User: The target is the purine-binding chemotaxis protein CheW from a Bacillota bacterium.

Target sequence: MFFYYIKIIGGVTVEKDNKVVILKTQDRKYAIDVYNVERILEYTKPKALPETSEHIIGIMSYEESILPVIDLNKRLYKEGYLDTGENKIVVIIWEDHRLGLMVDDVLEIKDIEEDKIHKKAEVNTEIKKEYLKGFIKEDEDIIIYLNPNKIFSSSQKEELKDVIKDS

Starting nanobody, numbered sequentially along the chain: QVQLQESGGGLVQPGGSLRLSCAASGSTSFLLRMGWYRQAPGKQRELVAAIALPESTNYADSVKGRFTISRDNAKNTVYLQMNSLKPEDTAVYYCTASTLSSTDDYWGQGTQVTVSS

Modelled complex:
Amino acid sequence: MFFYYIKIIGGVTVEKDNKVVILKTQDRKYAIDVYNVERILEYTKPKALPETSEHIIGIMSYEESILPVIDLNKRLYKEGYLDTGENKIVVIIWEDHRLGLMVDDVLEIKDIEEDKIHKKAEVNTEIKKEYLKGFIKEDEDIIIYLNPNKIFSSSQKEELKDVIKDS
Amino acid sequence: QVQLQESGGGLVQPGGSLRLSCAASGSTSFLLRMGWYRQAPGKQRELVAAIALPESTNYADSVKGRFTISRDNAKNTVYLQMNSLKPEDTAVYYCTASTLSSTDDYWGQGTQVTVSS
């Protein structure tokens, strides 16, 4: 099930299947592969766009291009959260483009043992399993392990690409 | 607190080549994006090339096809191979790096590249 992501890293061939960045948004924690993360930015309020999907908070300028900024809670749970101005934006590499994920904080990088990645966590969630690499249970926390390349439908991906292109 | 040390700059004739290196030291537990910016006299600093961990690269249009960025994660070092150099490439070249722990980039002191006859 897990993608062998590491083979594409520069002149170093390293298998690091389960090295993740832990992100926090209100009462939820997410994990994404560290190799999807380009950098962390201070939050700047994105420009809202009319008639776009709810999970698209807006856009901002990023290195001569447009960076769509995503509310993960809205995408995955139909719940948004407050933009406090103290949030961070995690820039990820997504299908030859870049997306920003608005988060409350970036907590840490962890090596996650395979036996802590569960496919059948009975979390009461509406998230389709195809969007996930699984759930990580650590002590009292359940962390949602995402594949950013799979959390959008085909039409949602085209919307994001149109937003980037129409800048 | 990451320290970046550039090397490899110098004087070269038009059409020549140089290879810049930048070694990171200090708190390097996870460098994310590394790259090169340049600043010519009287001009603003501009991106030259950047590379993220999965070899996702970004180049300024003015250097595409001539410059190649690469990195050695074991050595925390980024390289810029500069071929077919032009007088317009004359600038101070700065190494940059981002980390998970900070939203500010780290910058080196810069290395001079001069392309002239």
């Amino acid at each position: 099930m897990f993608f062998y992501y590491i083979k594409i890293i520069g002149g170093v061939t390293v298998e690091k299947d389960n090295k993740v960045v832990i992100l926090k948004t209100q009462d939820r924690k997410y994990a994404i592969d560290v190799y999807n993360v380009e950098r962390i930015l201070e939050y700047t309020k994105p420009k809202a766009l009319p008639e776009t999907s709810e999970h698209i908070i807006g856009i901002m300028s990023y290195e001569e291009s447009i960076l769509p900024v995503i509310d993960l809670n809205k995408r995955l749970y139909k719940e948004g959260y407050l933009d406090t101005g103290e949030n961070k934006i995690v820039v990820i590499i997504w299908e030859d483009h870049r997306l920003g994920l608005m988060v409350d904080d970036v907590l840490e990088i962890k090596d996650i043992e395979e036996d802590k990645i569960h496919k059948k966590a009975e979390v009461n969630t509406e998230i389709k399993k195809e969007y996930l690499k699984g759930f990580i249970k650590e002590d009292e926390d359940i962390i949602i392990y995402l594949n950013p390349n799979k959390i959008f439908s085909s039409s949602q991906k085209e919307e994001l690409k149109d937003v980037i292109k129409d800048s | 607190q990451v320290q970046l040390q550039e090397s490899g700059g110098g004087l070269v004739q038009p059409g020549g080549s140089l290879r810049l290196s930048c070694a990171a030291s200090g708190s390097t537990s996870f460098l994310l994006r590394m790259g090169w910016y340049r600043q010519a006299p009287g001009k603003q600093r501009e991106l030259v090339a950047a590379i993220a961990l999965p070899e996702s690269t970004n180049y300024a249009d003015s250097v595409k096809g001539r410059f190649t960025i690469s990195r050695d994660n074991a050595k925390n070092t980024v390289y810029l191979q500069m071929n077919s150099l032009k007088p317009e490439d004359t600038a101070v070249y700065y190494c940059t790096a981002s980390t998970l722990s900070s939203t500010d980039d780290y910058w080196g002191q810069g290395t001079q590249v001069t392309v002239s006859s």

All structures and changes in binding discussed here are computed, and none has been checked by experiment.

What happens with Leu32→Tyr in the binder's CDR1, plus Leu100→Gly and Thr103→Val in CDR3?

Model: This step is predicted to destabilize the complex severely, leaving no reliable binding pose. In the starting design, Leu32 rests on the target's Glu38, Leu100 covers its Val21, Ile40, Val106, Glu108 and Ile109, and Thr103 hydrogen-bonds to its Glu42. Glycine has no side chain to cover that largely nonpolar patch, a plausible cost, though any of the substitutions could contribute.

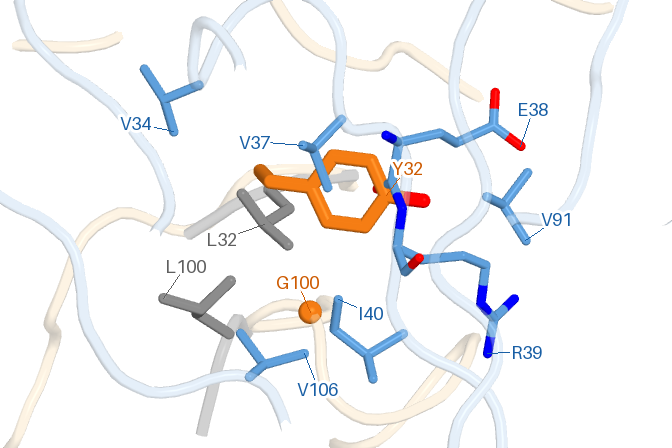
Leu100→Gly and Leu32→Tyr overlaid on the earlier pose near target Glu38, Ile40 and Val106, with old side chains gray, new ones orange and target residues blue. Throughout, dashed lines are the polar contacts of just the one model drawn; the text follows the consensus of the predictions, so the two can differ.

User: What about Phe30→Glu in CDR1 with Thr103→Ile?

Model: Predicted binding is essentially unchanged, so the starting design stays. Glu30 keeps phenylalanine's contact with the target's Ile109 but loses Val34. Ile103 still touches the target's Glu42, without threonine's hydrogen bond or its packing on Ile40 and Leu41. Neither the ring nor the hydroxyl appears essential.

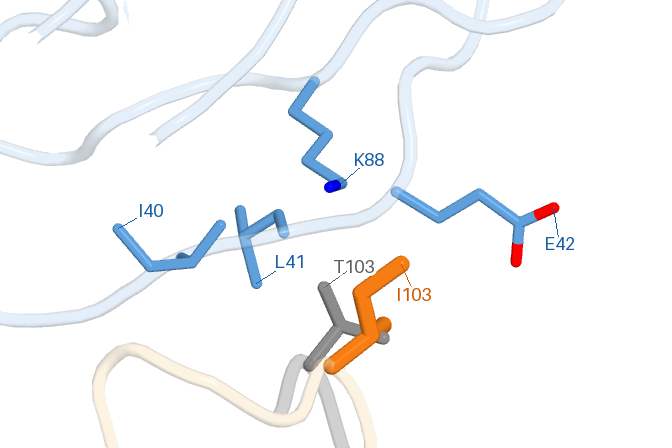
Thr103→Ile beside target Ile40, Leu41, Glu42 and Lys88.

User: How do Phe30→Tyr, Glu55→Ser in CDR2 and Ser98→Arg in CDR3 fare?

Model: They score far below the starting design, and no dependable pose emerges. Binder Glu55 has no steady contact to lose, while Ser98 only grazes the target's Glu38 and Arg39. A long, positive arginine there might crowd or repel Arg39, but its effect cannot be separated from the others.

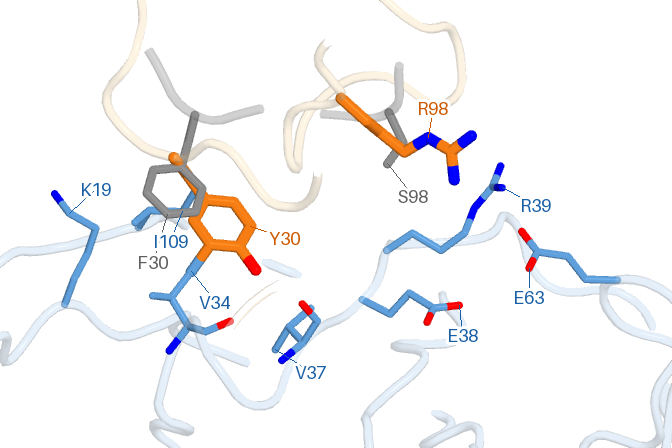
Phe30→Tyr and Ser98→Arg near target Val34, Glu38, Arg39 and Ile109.

User: And Ala52→Ser with Asn58→Lys, both in CDR2?

Model: The modelled interaction gets stronger, making this the best design so far. Asn58 hardly reaches the target's Glu63, whereas the longer, positive lysine forms a salt bridge with it and a hydrogen bond to its backbone. That likely helps, since Ser52 only brushes the target's Glu38, where alanine packs. Binder Leu53 also gains target Val34, while Pro54 leaves Tyr35.

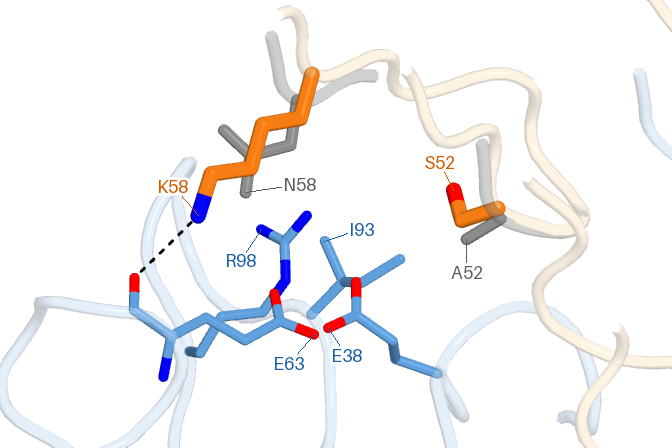
Ala52→Ser and Asn58→Lys with target Glu38, Glu63, Ile93 and Arg98.

User: From there, what do Ser29→Asp in CDR1 and Leu100→Val do?

Model: The pair is predicted to boost binding, and both are kept. Binder position 29 has no steady contact before or after. The shorter Val100 holds on to the target's Val21 and Ile109 but gives up Ile40 and Val106. The contacts do not explain the gain.

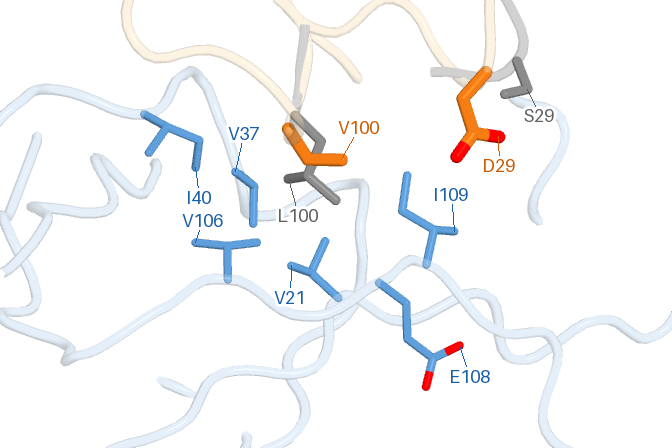
Leu100→Val and Ser29→Asp, shown with target Val21, Ile40, Val106 and Ile109.

User: What comes of Phe30→Tyr with Ser52→Asp?

Model: The combination is computed to be highly unfavorable, with no trustworthy pose, and is dropped. In the best design so far, Phe30 lies against the target's Lys19 and Ile109, and Ser52 sits near its Glu38. Aspartate could repel that glutamate, or tyrosine's added hydroxyl could fit poorly.

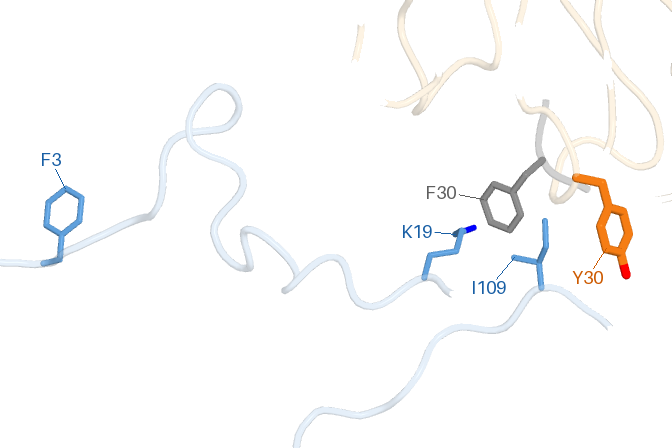
Phe30→Tyr near target Phe3, Lys19 and Ile109.

User: How about Ser52→Arg and its neighbor Leu53→Phe?

Model: These are predicted to diminish binding, so neither is kept. Arg52 reaches further than serine, packing on the target's Glu38 and Ile93 and hydrogen-bonding to its Tyr35 backbone. Phe53 trades target Tyr35 for Val34. Meanwhile, binder Arg33 loses its backbone hydrogen bond to target Glu38, and Val100 leaves target Val21. The bulkier pair may gain local contacts by displacing the other loops.

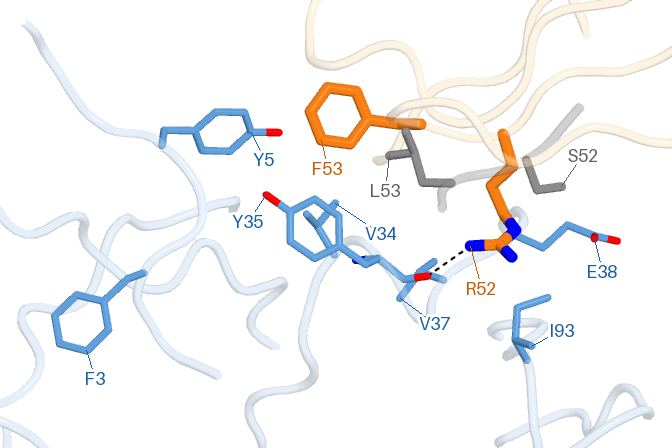
Leu53→Phe and Ser52→Arg among target Val34, Tyr35, Glu38 and Ile93.

User: What is the effect of Arg33→Glu in CDR1 with Pro54→Asp in CDR2?

Model: The modelled interaction gets weaker, and the step is discarded. Arg33 forms salt bridges with the target's Glu38 and Glu63, despite lying near its Arg39. Glu33 keeps the backbone hydrogen bond and pairs with Arg39, but now faces both glutamates with a like charge, probably a poor exchange. Binder position 54 also shifts from target Ile93 to Tyr35.

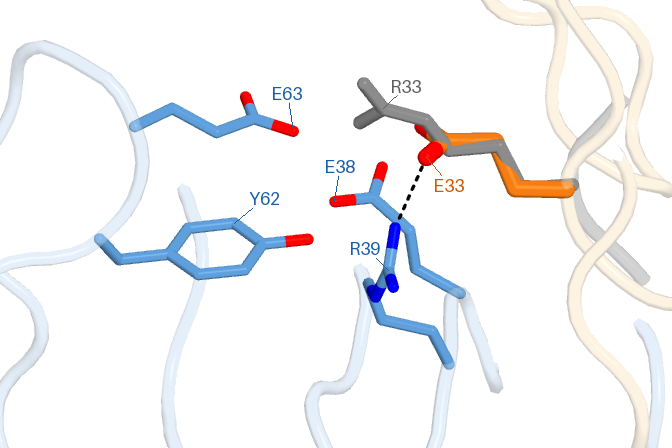
Arg33→Glu beside target Glu38, Arg39, Tyr62 and Glu63.

User: And Ser56→Leu in CDR2 with Asp105→Pro in CDR3?

Model: This variant scores below the best design so far and is set aside. Leu56 packs against the target's Ile93 and Arg98, where serine only skims Arg98. Pro105, however, cannot make aspartate's salt bridge with target Arg39. Losing that charge pair, perhaps along with proline's backbone constraint, may outweigh the added packing.

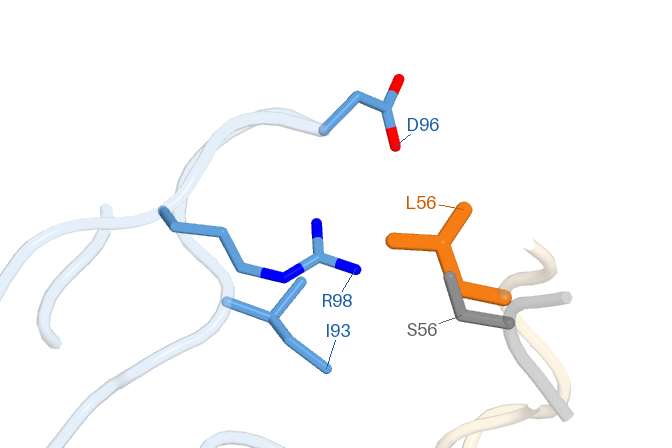
Ser56→Leu near target Ile93, Asp96 and Arg98.

User: What if Phe30→Tyr is paired with Leu53→Phe?

Model: Together they are predicted to destabilize the complex, and neither carries forward. Tyr30 loses the target's Lys19 and only grazes Ile109, while Phe53 adds target Val34 to its Tyr35 contact. Binder Leu32 picks up target Val37, Arg39 and Ile40, but Arg33 again loses its backbone bond to Glu38. This suggests that CDR1 settles less well.

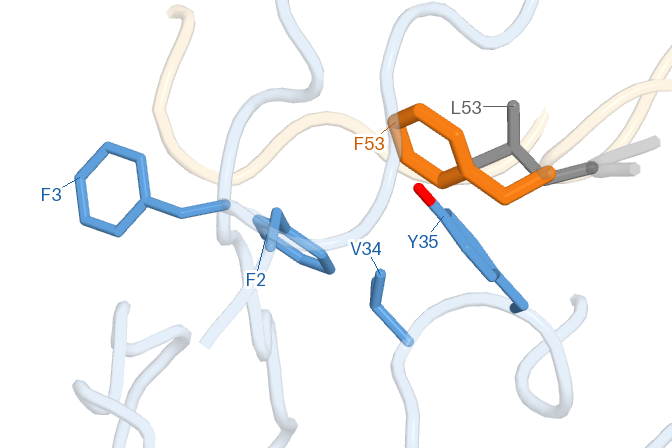
Leu53→Phe with target Phe2, Phe3, Val34 and Tyr35.

User: How do Leu32→Val and Ser102→Asp in CDR3 turn out?

Model: Predicted binding falls sharply, so both are dropped. Val32 still packs on the target's Glu38, and Asp102, like serine, hardly touches its Ile40. Elsewhere, binder Arg33 gains a hydrogen bond to target Tyr62 but loses the backbone bond to Glu38, and Phe30 leaves target Lys19. Valine, which branches close to the backbone, may disturb CDR1, though the new charge could also matter.

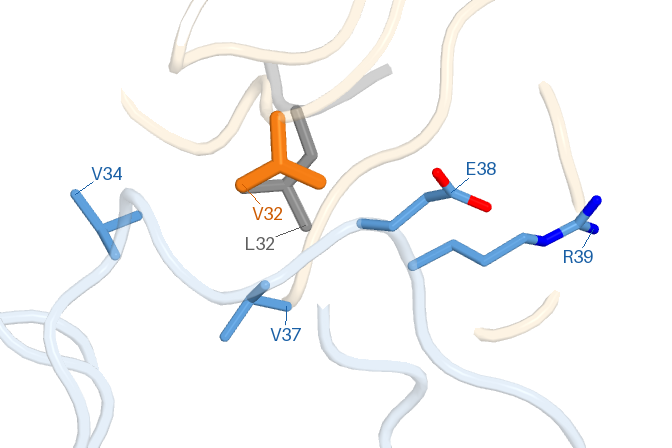
Leu32→Val near target Val34, Val37, Glu38 and Arg39.

User: What about Arg33→Asn with Leu53→Phe?

Model: This scores far below the best design so far, yields no reliable pose and is discarded. Short, neutral asparagine cannot reproduce arginine's salt bridges to the target's Glu38 and Glu63. Phenylalanine also replaces the leucine resting on target Tyr35, so the cost may be shared.

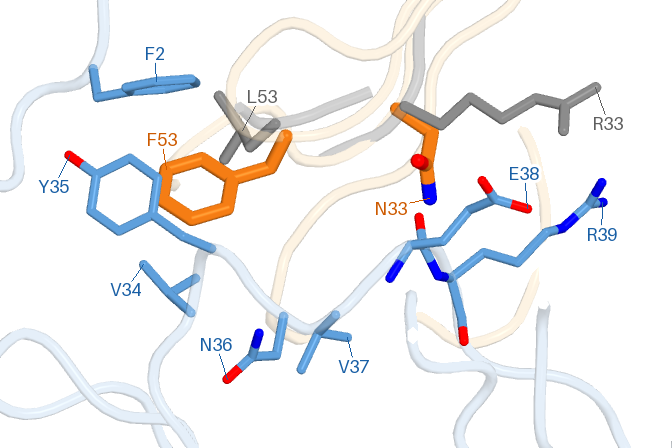
Arg33→Asn and Leu53→Phe overlaid on the earlier pose near target Val34, Tyr35, Glu38 and Arg39.

User: What do Pro54→Ser and Val100→Tyr do?

Model: They are predicted to stabilize the complex, giving a new best design so far. Tyr100 gives up the target's Val21 but spreads over Val106, Glu108 and Ile109, a strand surface that plausibly suits a broad ring. Ser54 lies against target Tyr35, where proline touches Ile93, and binder Leu32 loosens from target Glu38. Either substitution could supply the gain.

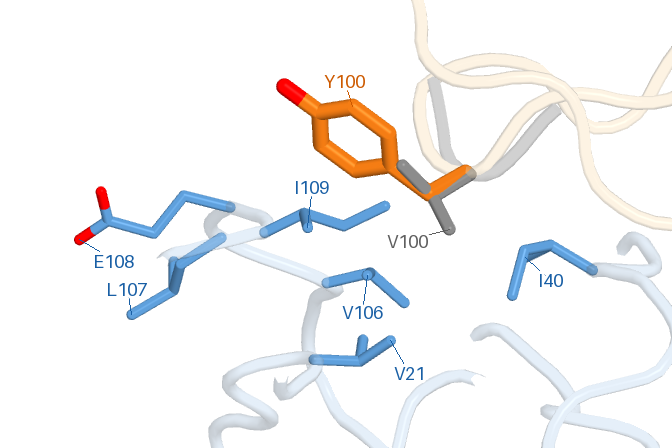
Val100→Tyr beside target Val21, Val106, Glu108 and Ile109.

User: On that design, how do Leu32→Tyr and Lys58→Leu fare?

Model: The modelled interaction gets much weaker, so neither stays. Tyr32 packs on the target's Val21, Val34 and Val37, more contact than leucine makes. But nonpolar Leu58 loses both of lysine's bonds to target Glu63, binder Arg33 loses its salt bridge to Glu38, and Tyr100 leaves target Val106. The extra bulk may push neighboring contacts out of place.

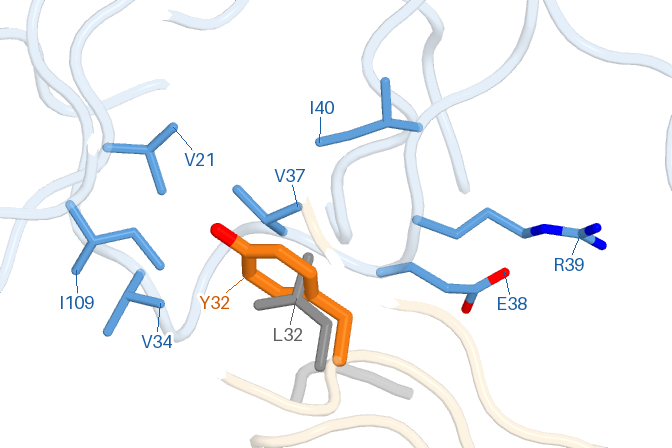
Leu32→Tyr among target Val21, Val34, Val37 and Glu38.

User: And Phe30→Val, Ser56→Val and Ser98→Ala together?

Model: This step is computed to be favorable, and all three carry forward. Val30 keeps the target's Ile109 while releasing Lys19 and Val34. Val56 packs on target Ile93 and Ala98 on target Arg39, which the serines only brush. Binder Ser54 also gains a hydrogen bond to the target's Tyr35 backbone. Compact nonpolar groups may fit these spots more snugly, though none can be credited individually.

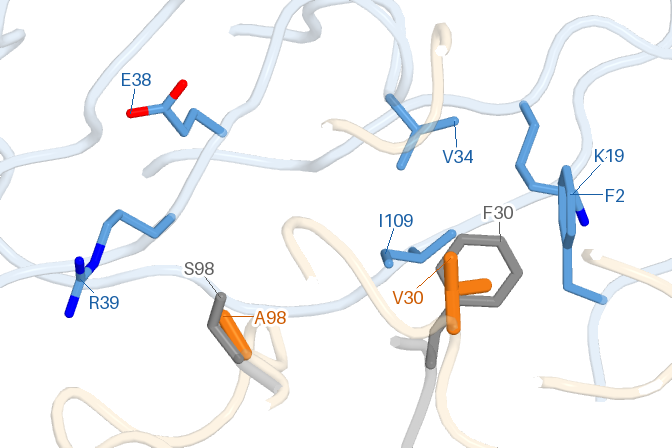
Phe30→Val and Ser98→Ala near target Lys19, Val34, Arg39 and Ile109.

User: What happens with Thr28→Ile and Asp29→Ser in CDR1, plus Lys58→Asn?

Model: The variant scores about level with the best design so far, which stays. Binder position 28 makes no steady contact either way, and Ser29 just grazes the target's Ile109. Asn58 gives up the salt bridge and hydrogen bond to target Glu63. Those bonds may be dispensable here, or the other substitutions may compensate in ways the contacts do not show.

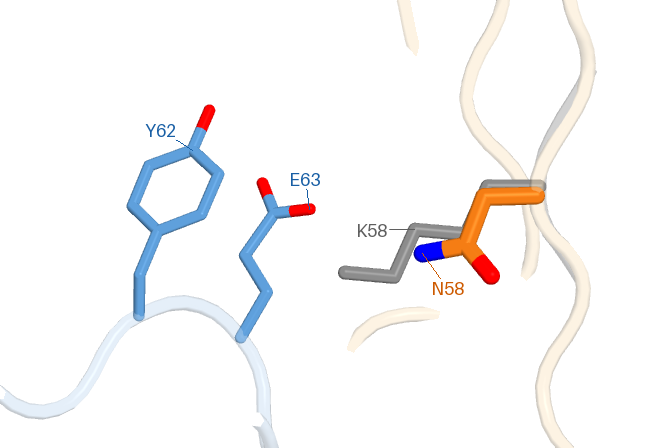
Lys58→Asn beside target Tyr62 and Glu63.

User: Which design is best overall, and what does this target want from a binder?

Model: The best carries Ser29→Asp, Phe30→Val, Ala52→Ser, Pro54→Ser, Ser56→Val, Asn58→Lys, Ser98→Ala and Leu100→Tyr. It scores far above the start, with a confidently modelled interface.

Its sequence: QVQLQESGGGLVQPGGSLRLSCAASGSTDVLLRMGWYRQAPGKQRELVAAISLSEVTKYADSVKGRFTISRDNAKNTVYLQMNSLKPEDTAVYYCTAATYSSTDDYWGQGTQVTVSS

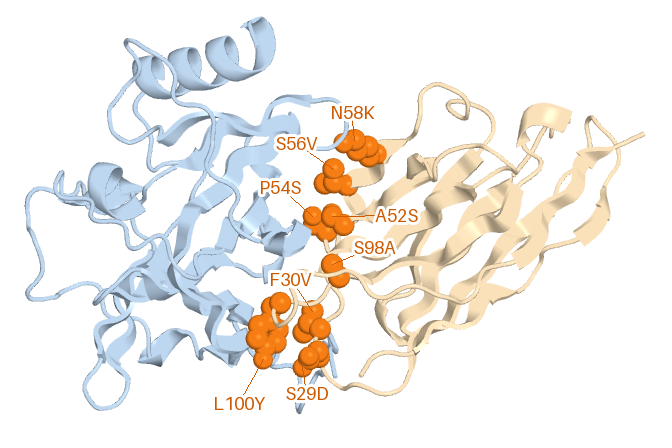
The whole final complex, with the target pale blue, the binder pale orange and side chains that differ from the start as orange spheres.

The predictions favor matching the charges at the center of the site. Binder Arg33 pairs with the target's Glu38 and Glu63 and bonds backbone to backbone with Glu38, while binder Asp105 pairs with target Arg39. Lys58 adds bonds to target Glu63, although asparagine can be tolerated there.

Around this center, they favor a hydrophobic or aromatic side chain at binder position 100, with tyrosine covering target Val106 through Ile109. Compact nonpolar residues suit the other spots: Val30 on target Ile109, Val56 on Ile93 and Ala98 on Arg39. Binder Leu53 and Ser54 hold the target's helical Val34 and Tyr35, and Thr103 lies along its Ile40 to Glu42.

The predictions argue against replacing binder Arg33, Leu32 or Asp105, and against Tyr30, Phe53, Arg98, Gly100 or a charged residue at 52. These all appear alongside other substitutions, so each caution is an inference. Added bulk deserves particular care when its new contacts come at the expense of Arg33's hold on the target's Glu38.